The starting design is an antibody Fv modelled against an RND transporter from Pseudomonadota, where it sits mainly on loops and a neighbouring strand.

Target sequence: MFRKTALPTLILTAWLSWAGMAQAAGDGHAHAHEHKPLHGGVVMEVRDMDYELVAQPALLQLYLRDHGKPADLAQASAKLTLLTGADKQEVTLQSAGDKLEARGSFKLAAGTKAVAVVTLAGKPLGTVRFVLK

Starting design: VH: DVQLQESGPSLVKPSQTLSLTCSVTGDSDYLITWSWIRKFPGNRLEYMGFVRLTGRTGYNPSLKSRISITRDTSKNQYYLDLNSVTTEDTATYYCANLSSGYWGQGTLVTVSA VL: DIVLTQSPATLSVTPGNSVSLSCRASQSVNNNLHWYQQKSHESPRLLIKYASTLMSGIPSRFSGSGSGTDFTLSINSVETEDFGMYFCQQSYRELDTFGGGTKLEIK

This is the structural model for those sequences.
Amino acid sequence: MFRKTALPTLILTAWLSWAGMAQAAGDGHAHAHEHKPLHGGVVMEVRDMDYELVAQPALLQLYLRDHGKPADLAQASAKLTLLTGADKQEVTLQSAGDKLEARGSFKLAAGTKAVAVVTLAGKPLGTVRFVLK
Amino acid sequence: DVQLQESGPSLVKPSQTLSLTCSVTGDSDYLITWSWIRKFPGNRLEYMGFVRLTGRTGYNPSLKSRISITRDTSKNQYYLDLNSVTTEDTATYYCANLSSGYWGQGTLVTVSA
Amino acid sequence: DIVLTQSPATLSVTPGNSVSLSCRASQSVNNNLHWYQQKSHESPRLLIKYASTLMSGIPSRFSGSGSGTDFTLSINSVETEDFGMYFCQQSYRELDTFGGGTKLEIK
């Protein structure tokens, strides 16, 4: 019986499709790895927004930078799905100043896959896929 | 694709308020900051200000007492009001999302009696 | 406010030759410096973001370099379509600013 139902299968399927596309996100901005982390995380650029995921066993943080500036996150949230081996965790990140954040107990390893679905001011910003180092 | 189009009067009298609309079409929900920029005769660009999806604004200090930038997210429209215009406000006005490099076509506004 | 000073104001070049355009910031903007081209009767076109990242669809003869306060836009083997205005723009502070521009014209 799933407590927080609905999306894990779709996210997993979308992740596999994304992984098979070889940077076919298509806008020439698929070089998100060219941007250096500002907070020690993994950076992905999606449609000209920089997303930096900082993932620690007790803390998940997501930073957004719009045109080099921290995005205004007052009305933002994210649903983050973590896949480490066979373990799947769904976490809601809430606005906390200049980042979205959740505290807890997270199973993380090199190669953990993370999918963030981000909403800002009632609008879907996008889906961002990370692979932890 | 995202497309921006400015609309409004091409002629405004001194002391009046210049009001422009930026209409945005296409998949734009991920674009969170909308700016107004103007180009004067002589090709100088001036950043006027922004509005964010959250409603937060920021204005060029040289315009701060005269400028208002607002939004209607249900219409995907962004508005510039510039009060008490003079002939020095004659310029081509652009709306833009600078992070993605999307610009409108620009609209020439002449301030003349 | 961060002032961006572009030099030269006008640059005359014969097509086929290479040029460099300078942008100097009054204080460090790290790599938050972007380059635009504007041709007559057109909207500005983003060429390079974050000092050196070439935008999709921009010819590889364009390149950018620098960080902090000193930035350069280089055009290798200028083509006739390249003539027009070039602006630098910073996004380091909450309010953006533009440089005064460099006019690239045929010699």
């Amino acid at each position: 019986m799933f407590r927080k139902t609905a999306l894990p299968t779709l996210i997993l399927t979308a992740w596999l499709s994304w992984a098979g596309m070889a940077q076919a996100a298509g806008d020439g901005h698929a070089h998100a790895h060219e941007h250096k982390p500002l907070h020690g995380g993994v950076v992905m650029e999606v449609r000209d927004m920089d997303y930096e995921l900082v993932a620690q066993p007790a803390l998940l943080q997501l930073y957004l930078r719009d045109h080099g500036k921290p995005a205004d996150l007052a009305q933002a949230s994210a649903k983050l799905t973590l896949l480490t081996g066979a373990d799947k965790q769904e976490v809601t990140l809430q606005s906390a100043g200049d980042k979205l954040e959740a505290r807890g107990s997270f199973k993380l390893a090199a190669g953990t896959k993370a999918v963030a679905v981000v909403t800002l001011a009632g609008k879907p910003l996008g889906t961002v896929r990370f692979v932890l180092k | 694709d995202v497309q921006l189009q400015e609309s409004g009067p091409s002629l405004v009298k001194p002391s009046q308020t210049l009001s422009l609309t930026c209409s945005v079409t296409g998949d734009s929900d991920y674009l969170i900051t909308w700016s107004w920029i103007r180009k004067f005769p002589g090709n100088r660009l001036e950043y006027m200000g922004f509005v964010r999806l959250t409603g937060r604004t920021g204005y060029n200090p040289s315009l701060k007492s005269r400028i208002s930038i607002t939004r209607d997210t249900s219409k995907n429209q962004y508005y510039l009001d510039l009060n008490s215009v003079t002939t020095e406000d004659t310029a081509t006005y652009y709306c833009a999302n600078l992070s993605s490099g999307y610009w409108g076509q620009g609209t020439l506004v002449t301030v003349s009696a | 406010d961060i002032v961006l000073t572009q030099s030269p104001a006008t640059l005359s070049v014969t097509p086929g030759n290479s040029v460099s355009l300078s942008c100097r910031a009054s204080q460090s903007v790290n790599n938050n410096l972007h380059w635009y081209q504007q041709k007559s009767h057109e909207s500005p076109r983003l060429l390079i973001k974050y000092a050196s990242t070439l935008m999709s669809g921009i010819p590889s003869r364009f390149s950018g370099s620098g960080s902090g306060t000193d930035f350069t836009l280089s055009i290798n083997s200028v083509e006739t379509e390249d003539f027009g205005m070039y602006f630098c723009q910073q996004s380091y502070r909450e309010l953006d600013t533009f440089g005064g521009g460099t006019k690239l014209e045929i010699k």

Every structure and outcome here comes from a computer model of the interface, not from measurement. Residues are numbered sequentially along each chain, not by an antibody scheme.

Heavy-chain Thr33 and Ser99 hydrogen-bond to target Asp66, while light-chain His34, Tyr50 and Ser91 gather around target His67. Heavy-chain Tyr30 and Ile32 lie against target Leu125 and its neighbours. Salt bridges join heavy-chain Asp27 and Asp29 to target Arg47 and Lys123 respectively, and light-chain Asp96 to target Lys69. Each step is made from, and compared with, the best design so far, called the reference.

## Step 1: Heavy-chain Asp27

Q: What does heavy-chain D27M do in CDR-H1?

A: Predicted binding is essentially unchanged, so the reference stays. Methionine gives up the salt bridge to target Arg47 and finds no lasting partner. The binder shifts, gaining a hydrogen bond from light-chain Thr53 to target Glu34 and losing that from heavy-chain Ser100 to target Asp48. These changes may roughly cancel.

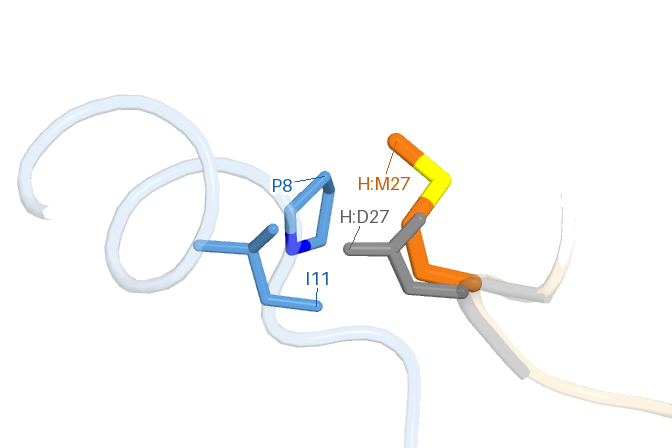
Heavy-chain D27M with target Pro8 and Ile11, showing the old side chain in gray, the new in orange and target residues in blue. Each close-up shows one of several predicted models, with close polar atoms joined by dashes; the text follows the consensus of the predictions, so the two can differ.

## Step 2: Heavy-chain Ile32

Q: How does heavy-chain I32K, in the same loop, fare?

A: Predicted affinity decreases sharply. Isoleucine rests against target Met49, Asp66, Leu120 and Leu125, whereas the lysine variant cannot be placed reliably. Burying a long, charged side chain among mostly nonpolar neighbours probably costs more than the nearby aspartate repays.

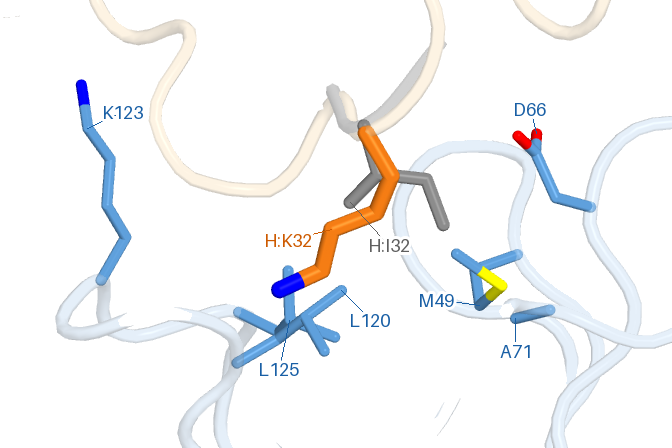
Heavy-chain I32K with target Met49, Asp66, Leu120 and Leu125.

## Step 3: Heavy-chain Asp29 and Tyr30

Q: What follows from heavy-chain D29Y/Y30M?

A: The result is a large predicted loss. In the reference, Asp29 pairs with target Lys123, and Tyr30 lies against target Arg47 and Leu125. The variant has no dependable binding arrangement. Removing the charge, the ring or both could be responsible.

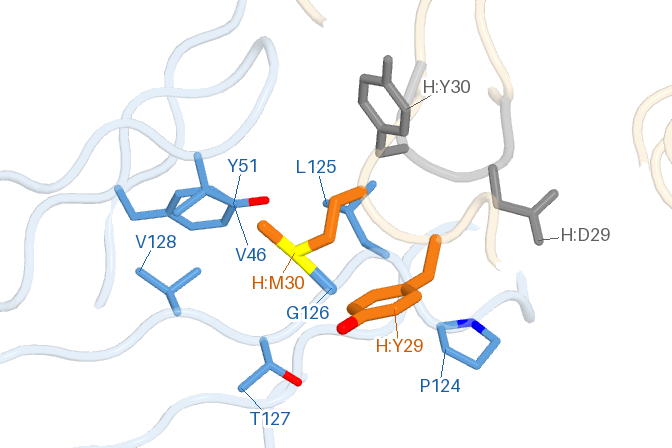
Heavy-chain D29Y/Y30M with target Val46, Tyr51, Pro124 and Leu125.

## Step 4: Light-chain Asn32

Q: What is the effect of light-chain N32L in CDR-L1?

A: Predicted binding is improved, and this becomes the reference. Asparagine only grazes target Gly68, but leucine settles against it. Glycine leaves its backbone accessible, and covering it seems to outweigh the lost hydrogen bonds from light-chain Tyr50 to that backbone and from heavy-chain Ser100 to target Asp48.

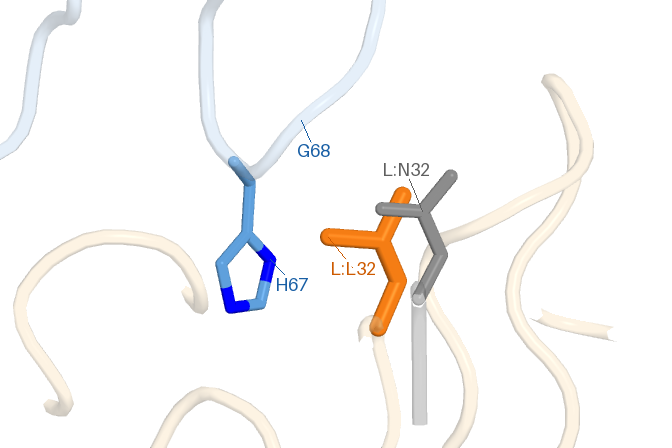
Light-chain N32L with target His67 and Gly68.

## Step 5: Light-chain Leu32

Q: What happens when light-chain L32Y puts a ring here?

A: Computed binding goes down steeply, so leucine stays. Tyrosine still covers target Gly68 and also reaches target His35. Elsewhere, heavy-chain Tyr30 leaves target Leu125, and the backbone of light-chain Glu94 loses its hydrogen bond to target Lys69. The larger ring may fit only at the expense of other contacts.

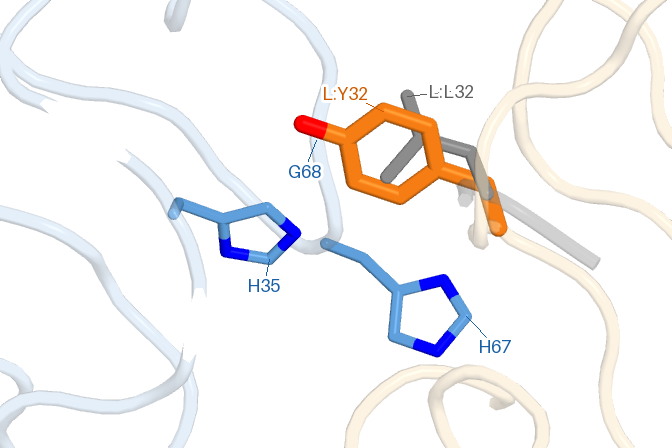
Light-chain L32Y with target His35, His67 and Gly68.

## Step 6: Light-chain Ser91

Q: How does light-chain S91H in CDR-L3 compare with the reference?

A: It underperforms in silico by a wide margin. Serine sits against target His67 and hydrogen-bonds to its backbone; with histidine, the binder's placement becomes uncertain. There is probably too little room for a ring so close to the target loop.

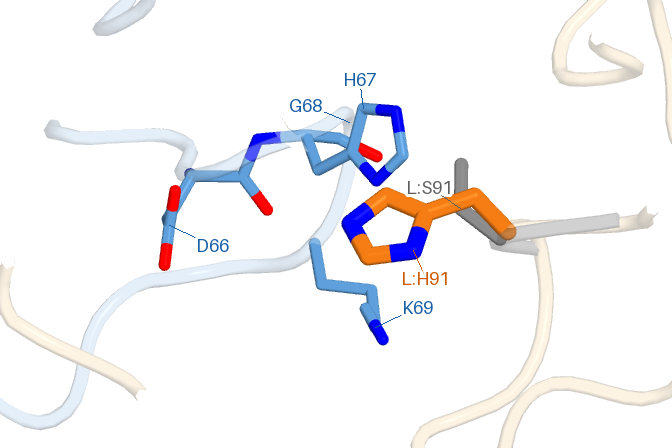
Light-chain S91H with target Asp66, His67, Gly68 and Lys69.

## Step 7: Light-chain Arg93

Q: What comes of removing a side chain with light-chain R93G?

A: Predicted affinity increases, and the mutation is carried forward. The backbone hydrogen bonds from light-chain Arg93 and Glu94 to target Lys69 disappear, leaving glycine only brushing it, while light-chain Tyr50 gains contact with target His35. These contacts do not readily explain the gain, though removing a positive charge near the lysine may help.

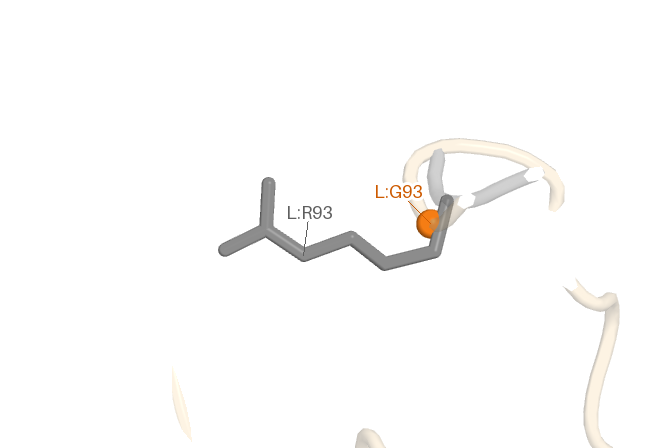
Light-chain R93G, with no target residue near enough to be drawn.

## Step 8: Heavy-chain Leu98

Q: What does heavy-chain L98R do in CDR-H3?

A: Predicted binding is greatly reduced. Leucine makes only glancing contact with target His67, yet the arginine variant yields no trustworthy complex. A positive charge near target Lys69 may be unfavorable, or leucine may support the shape of its own loop.

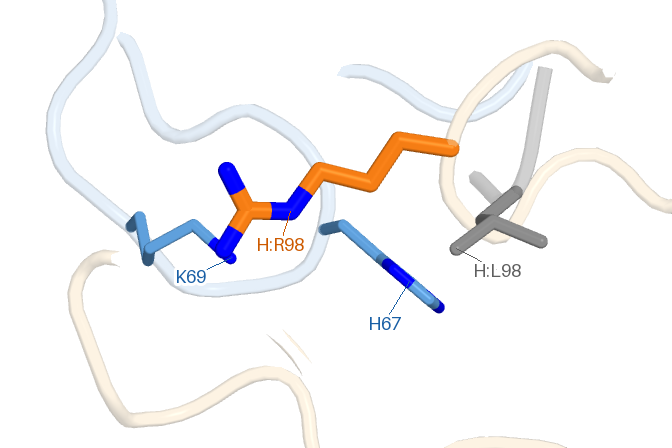
Heavy-chain L98R with target His67 and Lys69.

## Step 9: Heavy-chain Ile32 and light-chain Asp96

Q: How does the pair heavy-chain I32N/light-chain D96E fare?

A: It brings a predicted gain, and both mutations enter the reference. Asparagine keeps isoleucine's contact with target Leu120, gives up Met49 and hydrogen-bonds to Asp66. Glutamate retains the salt bridge to target Lys69 and, probably through its extra length, also touches and hydrogen-bonds to His67. The binder shifts, and heavy-chain Ser99 loses its bond to target Asp66. Neither mutation can be credited alone.

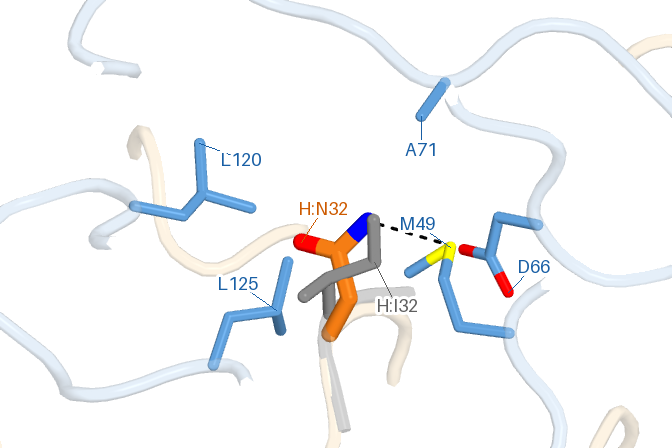
Heavy-chain I32N with target Met49, Asp66, Leu120 and Leu125.

## Step 10: Heavy-chain Tyr30

Q: What is the effect of heavy-chain Y30N?

A: Predicted affinity decreases markedly. Tyrosine lies against target Arg47 and Leu125; asparagine instead touches target Val46, hydrogen-bonds to Tyr51 and pairs backbone to backbone with Leu125. The binder moves, separating heavy-chain Asp29 from target Lys123 and heavy-chain Asn32 from target Leu120. The ring may hold CDR-H1 in position, which would also fit step 3.

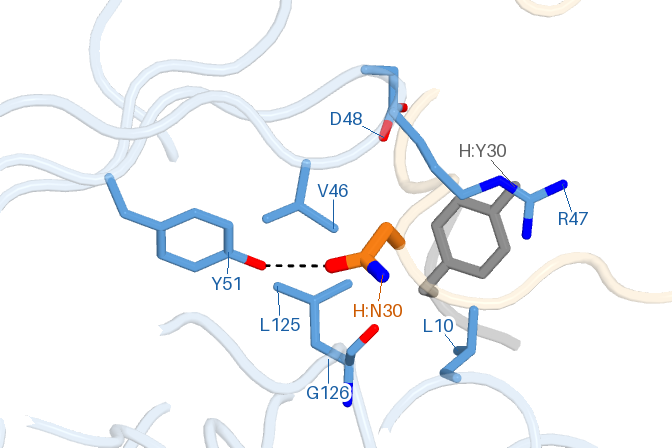
Heavy-chain Y30N with target Val46, Arg47, Tyr51 and Leu125.

## Step 11: Heavy-chain Leu53 and light-chain Leu32

Q: What happens with heavy-chain L53F/light-chain L32I?

A: This pair underperforms badly in silico. In the reference, heavy-chain Leu53 leans on target Lys123 and light-chain Leu32 on target Gly68; the variant cannot be positioned with confidence. Both mutations remain hydrophobic, so bulk or branching is a likely cause, but their effects cannot be separated.

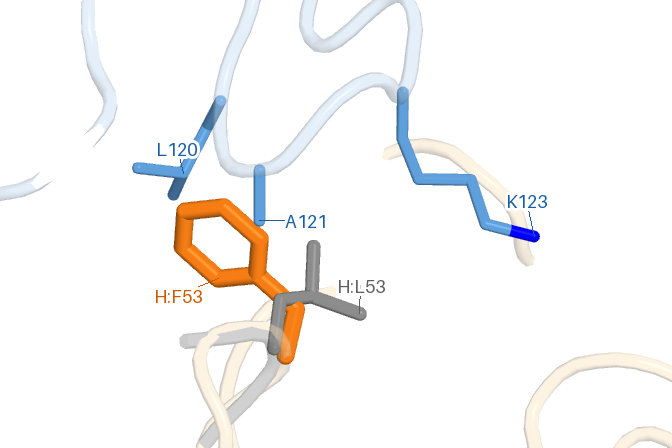
Heavy-chain L53F with target Leu120, Ala121 and Lys123.

## Step 12: Heavy-chain Ser100

Q: What does heavy-chain S100V change in CDR-H3?

A: Computed binding goes down, though less steeply than in the previous step. Serine scarcely reaches target Asp48, whereas valine presses against it. A nonpolar group may shield that carboxylate from water without offering a hydrogen bond in return.

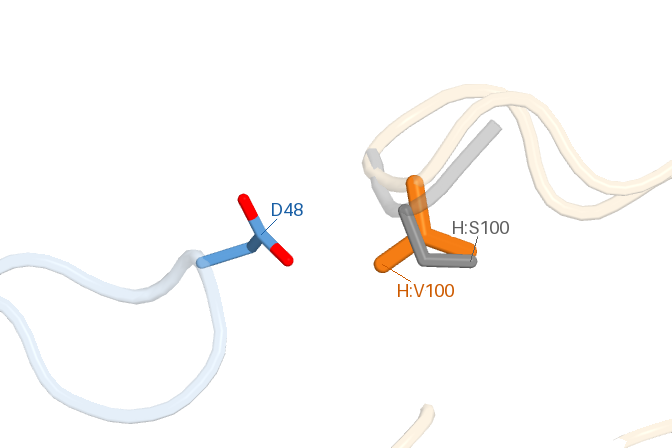
Heavy-chain S100V with target Asp48.

## Step 13: Heavy-chain Thr54

Q: How does heavy-chain T54S in CDR-H2 turn out?

A: A large predicted loss follows. Threonine hydrogen-bonds to target Asp72 and meets target Gln75 through both packing and a backbone hydrogen bond. Serine keeps the hydroxyl, but no reliable arrangement emerges. Threonine's methyl group may supply packing and keep the hydroxyl oriented.

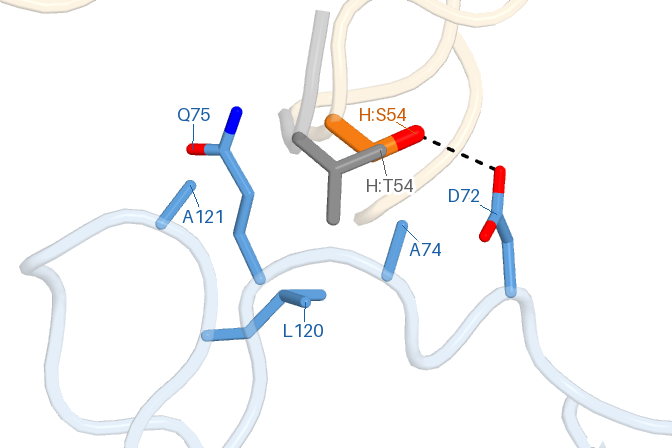
Heavy-chain T54S with target Asp72, Ala74 and Gln75.

## Step 14: Heavy-chain Ser99

Q: What results from heavy-chain S99Y?

A: Predicted binding is strongly reduced. Serine touches target His67 and hydrogen-bonds to the backbone of target Asp48. Tyrosine instead contacts target Asp66, His67 and Lys69, but heavy-chain Asn32 and Thr33 lose their hydrogen bonds to Asp66, and heavy-chain Leu53 leaves target Lys123. The ring appears to displace more useful interactions than it adds.

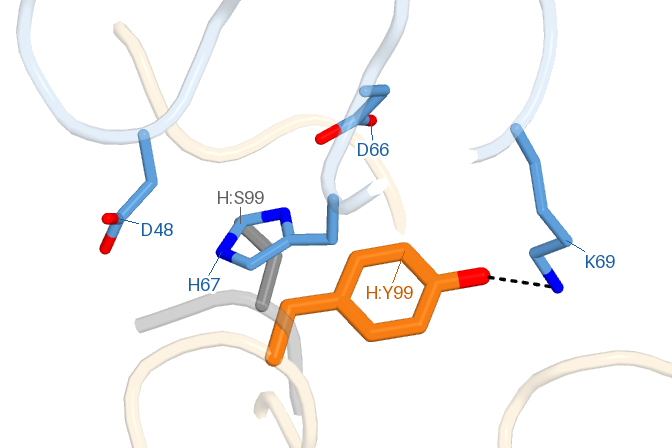
Heavy-chain S99Y with target Asp48, Asp66, His67 and Lys69.

## Step 15: Heavy-chain Thr33

Q: How does heavy-chain T33F compare with the reference?

A: Computed binding goes down a long way. Phenylalanine cannot replace threonine's hydrogen bond to target Asp66 and hardly meets the target. Light-chain Glu96 also loses hold of target His67. New contacts from heavy-chain Arg52 and Arg56 to target Asp72 apparently fail to compensate.

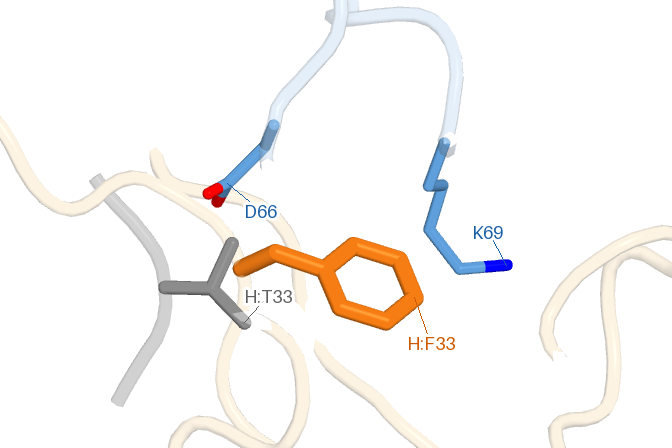
Heavy-chain T33F with target Asp66 and Lys69.

## Step 16: Light-chain Glu94 and Glu96

Q: What does light-chain E94V/E96D do?

A: Predicted affinity decreases greatly. Position 94 only skims target Lys69 with either side chain. Aspartate at 96 keeps the salt bridge to that lysine but loses glutamate's contacts with target His67. This suggests that length matters at 96, although losing the charge at 94 may contribute.

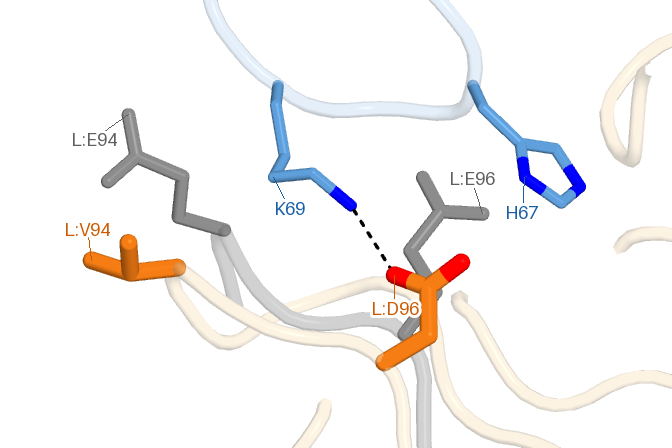
Light-chain E94V/E96D with target His67 and Lys69.

## The resulting design and its lessons

The best design overall is the reference from step 9, carrying heavy-chain I32N and light-chain N32L/R93G/D96E. It far outperforms the start in silico, and its interface is predicted with confidence.

Final design: VH: DVQLQESGPSLVKPSQTLSLTCSVTGDSDYLNTWSWIRKFPGNRLEYMGFVRLTGRTGYNPSLKSRISITRDTSKNQYYLDLNSVTTEDTATYYCANLSSGYWGQGTLVTVSA VL: DIVLTQSPATLSVTPGNSVSLSCRASQSVNNLLHWYQQKSHESPRLLIKYASTLMSGIPSRFSGSGSGTDFTLSINSVETEDFGMYFCQQSYGELETFGGGTKLEIK

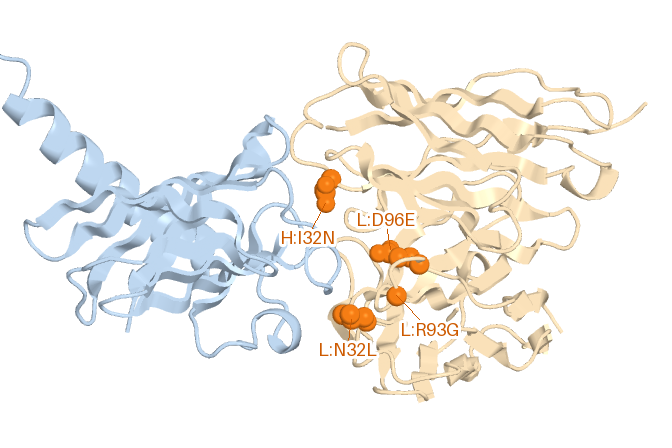
The whole final complex, with the target pale blue, the binder pale orange and side chains that differ from the start as orange spheres.

The predictions favor a binder that surrounds the target loop from Asp66 to Lys69 with closely fitted, mostly polar groups. Target Asp66 takes compact hydrogen-bond donors, heavy-chain Asn32 and Thr33. Target His67 is held by light-chain His34 and Tyr50, with small serines at light-chain 91 and heavy-chain 99. Light-chain Glu96 is long enough to span target His67 and Lys69. Leucine is favored at light-chain 32, over target Gly68, and glycine is preferred to arginine at light-chain 93.

Around this core, the models favor keeping heavy-chain Tyr30 against target Arg47 and Leu125, and heavy-chain Thr54 beside target Asp72 and Gln75. Heavy-chain Asp29 and Leu53 meet target Lys123, though neither is tested alone, while the salt bridge from heavy-chain Asp27 appears dispensable.

The predictions disfavor rings at heavy-chain 33 and 99 or light-chain 32 and 91, positive charges at heavy-chain 32 and 98, and valine at heavy-chain 100 against target Asp48. Above all, they favor side chains that fit without disturbing their neighbours' hold on target Asp66 and His67.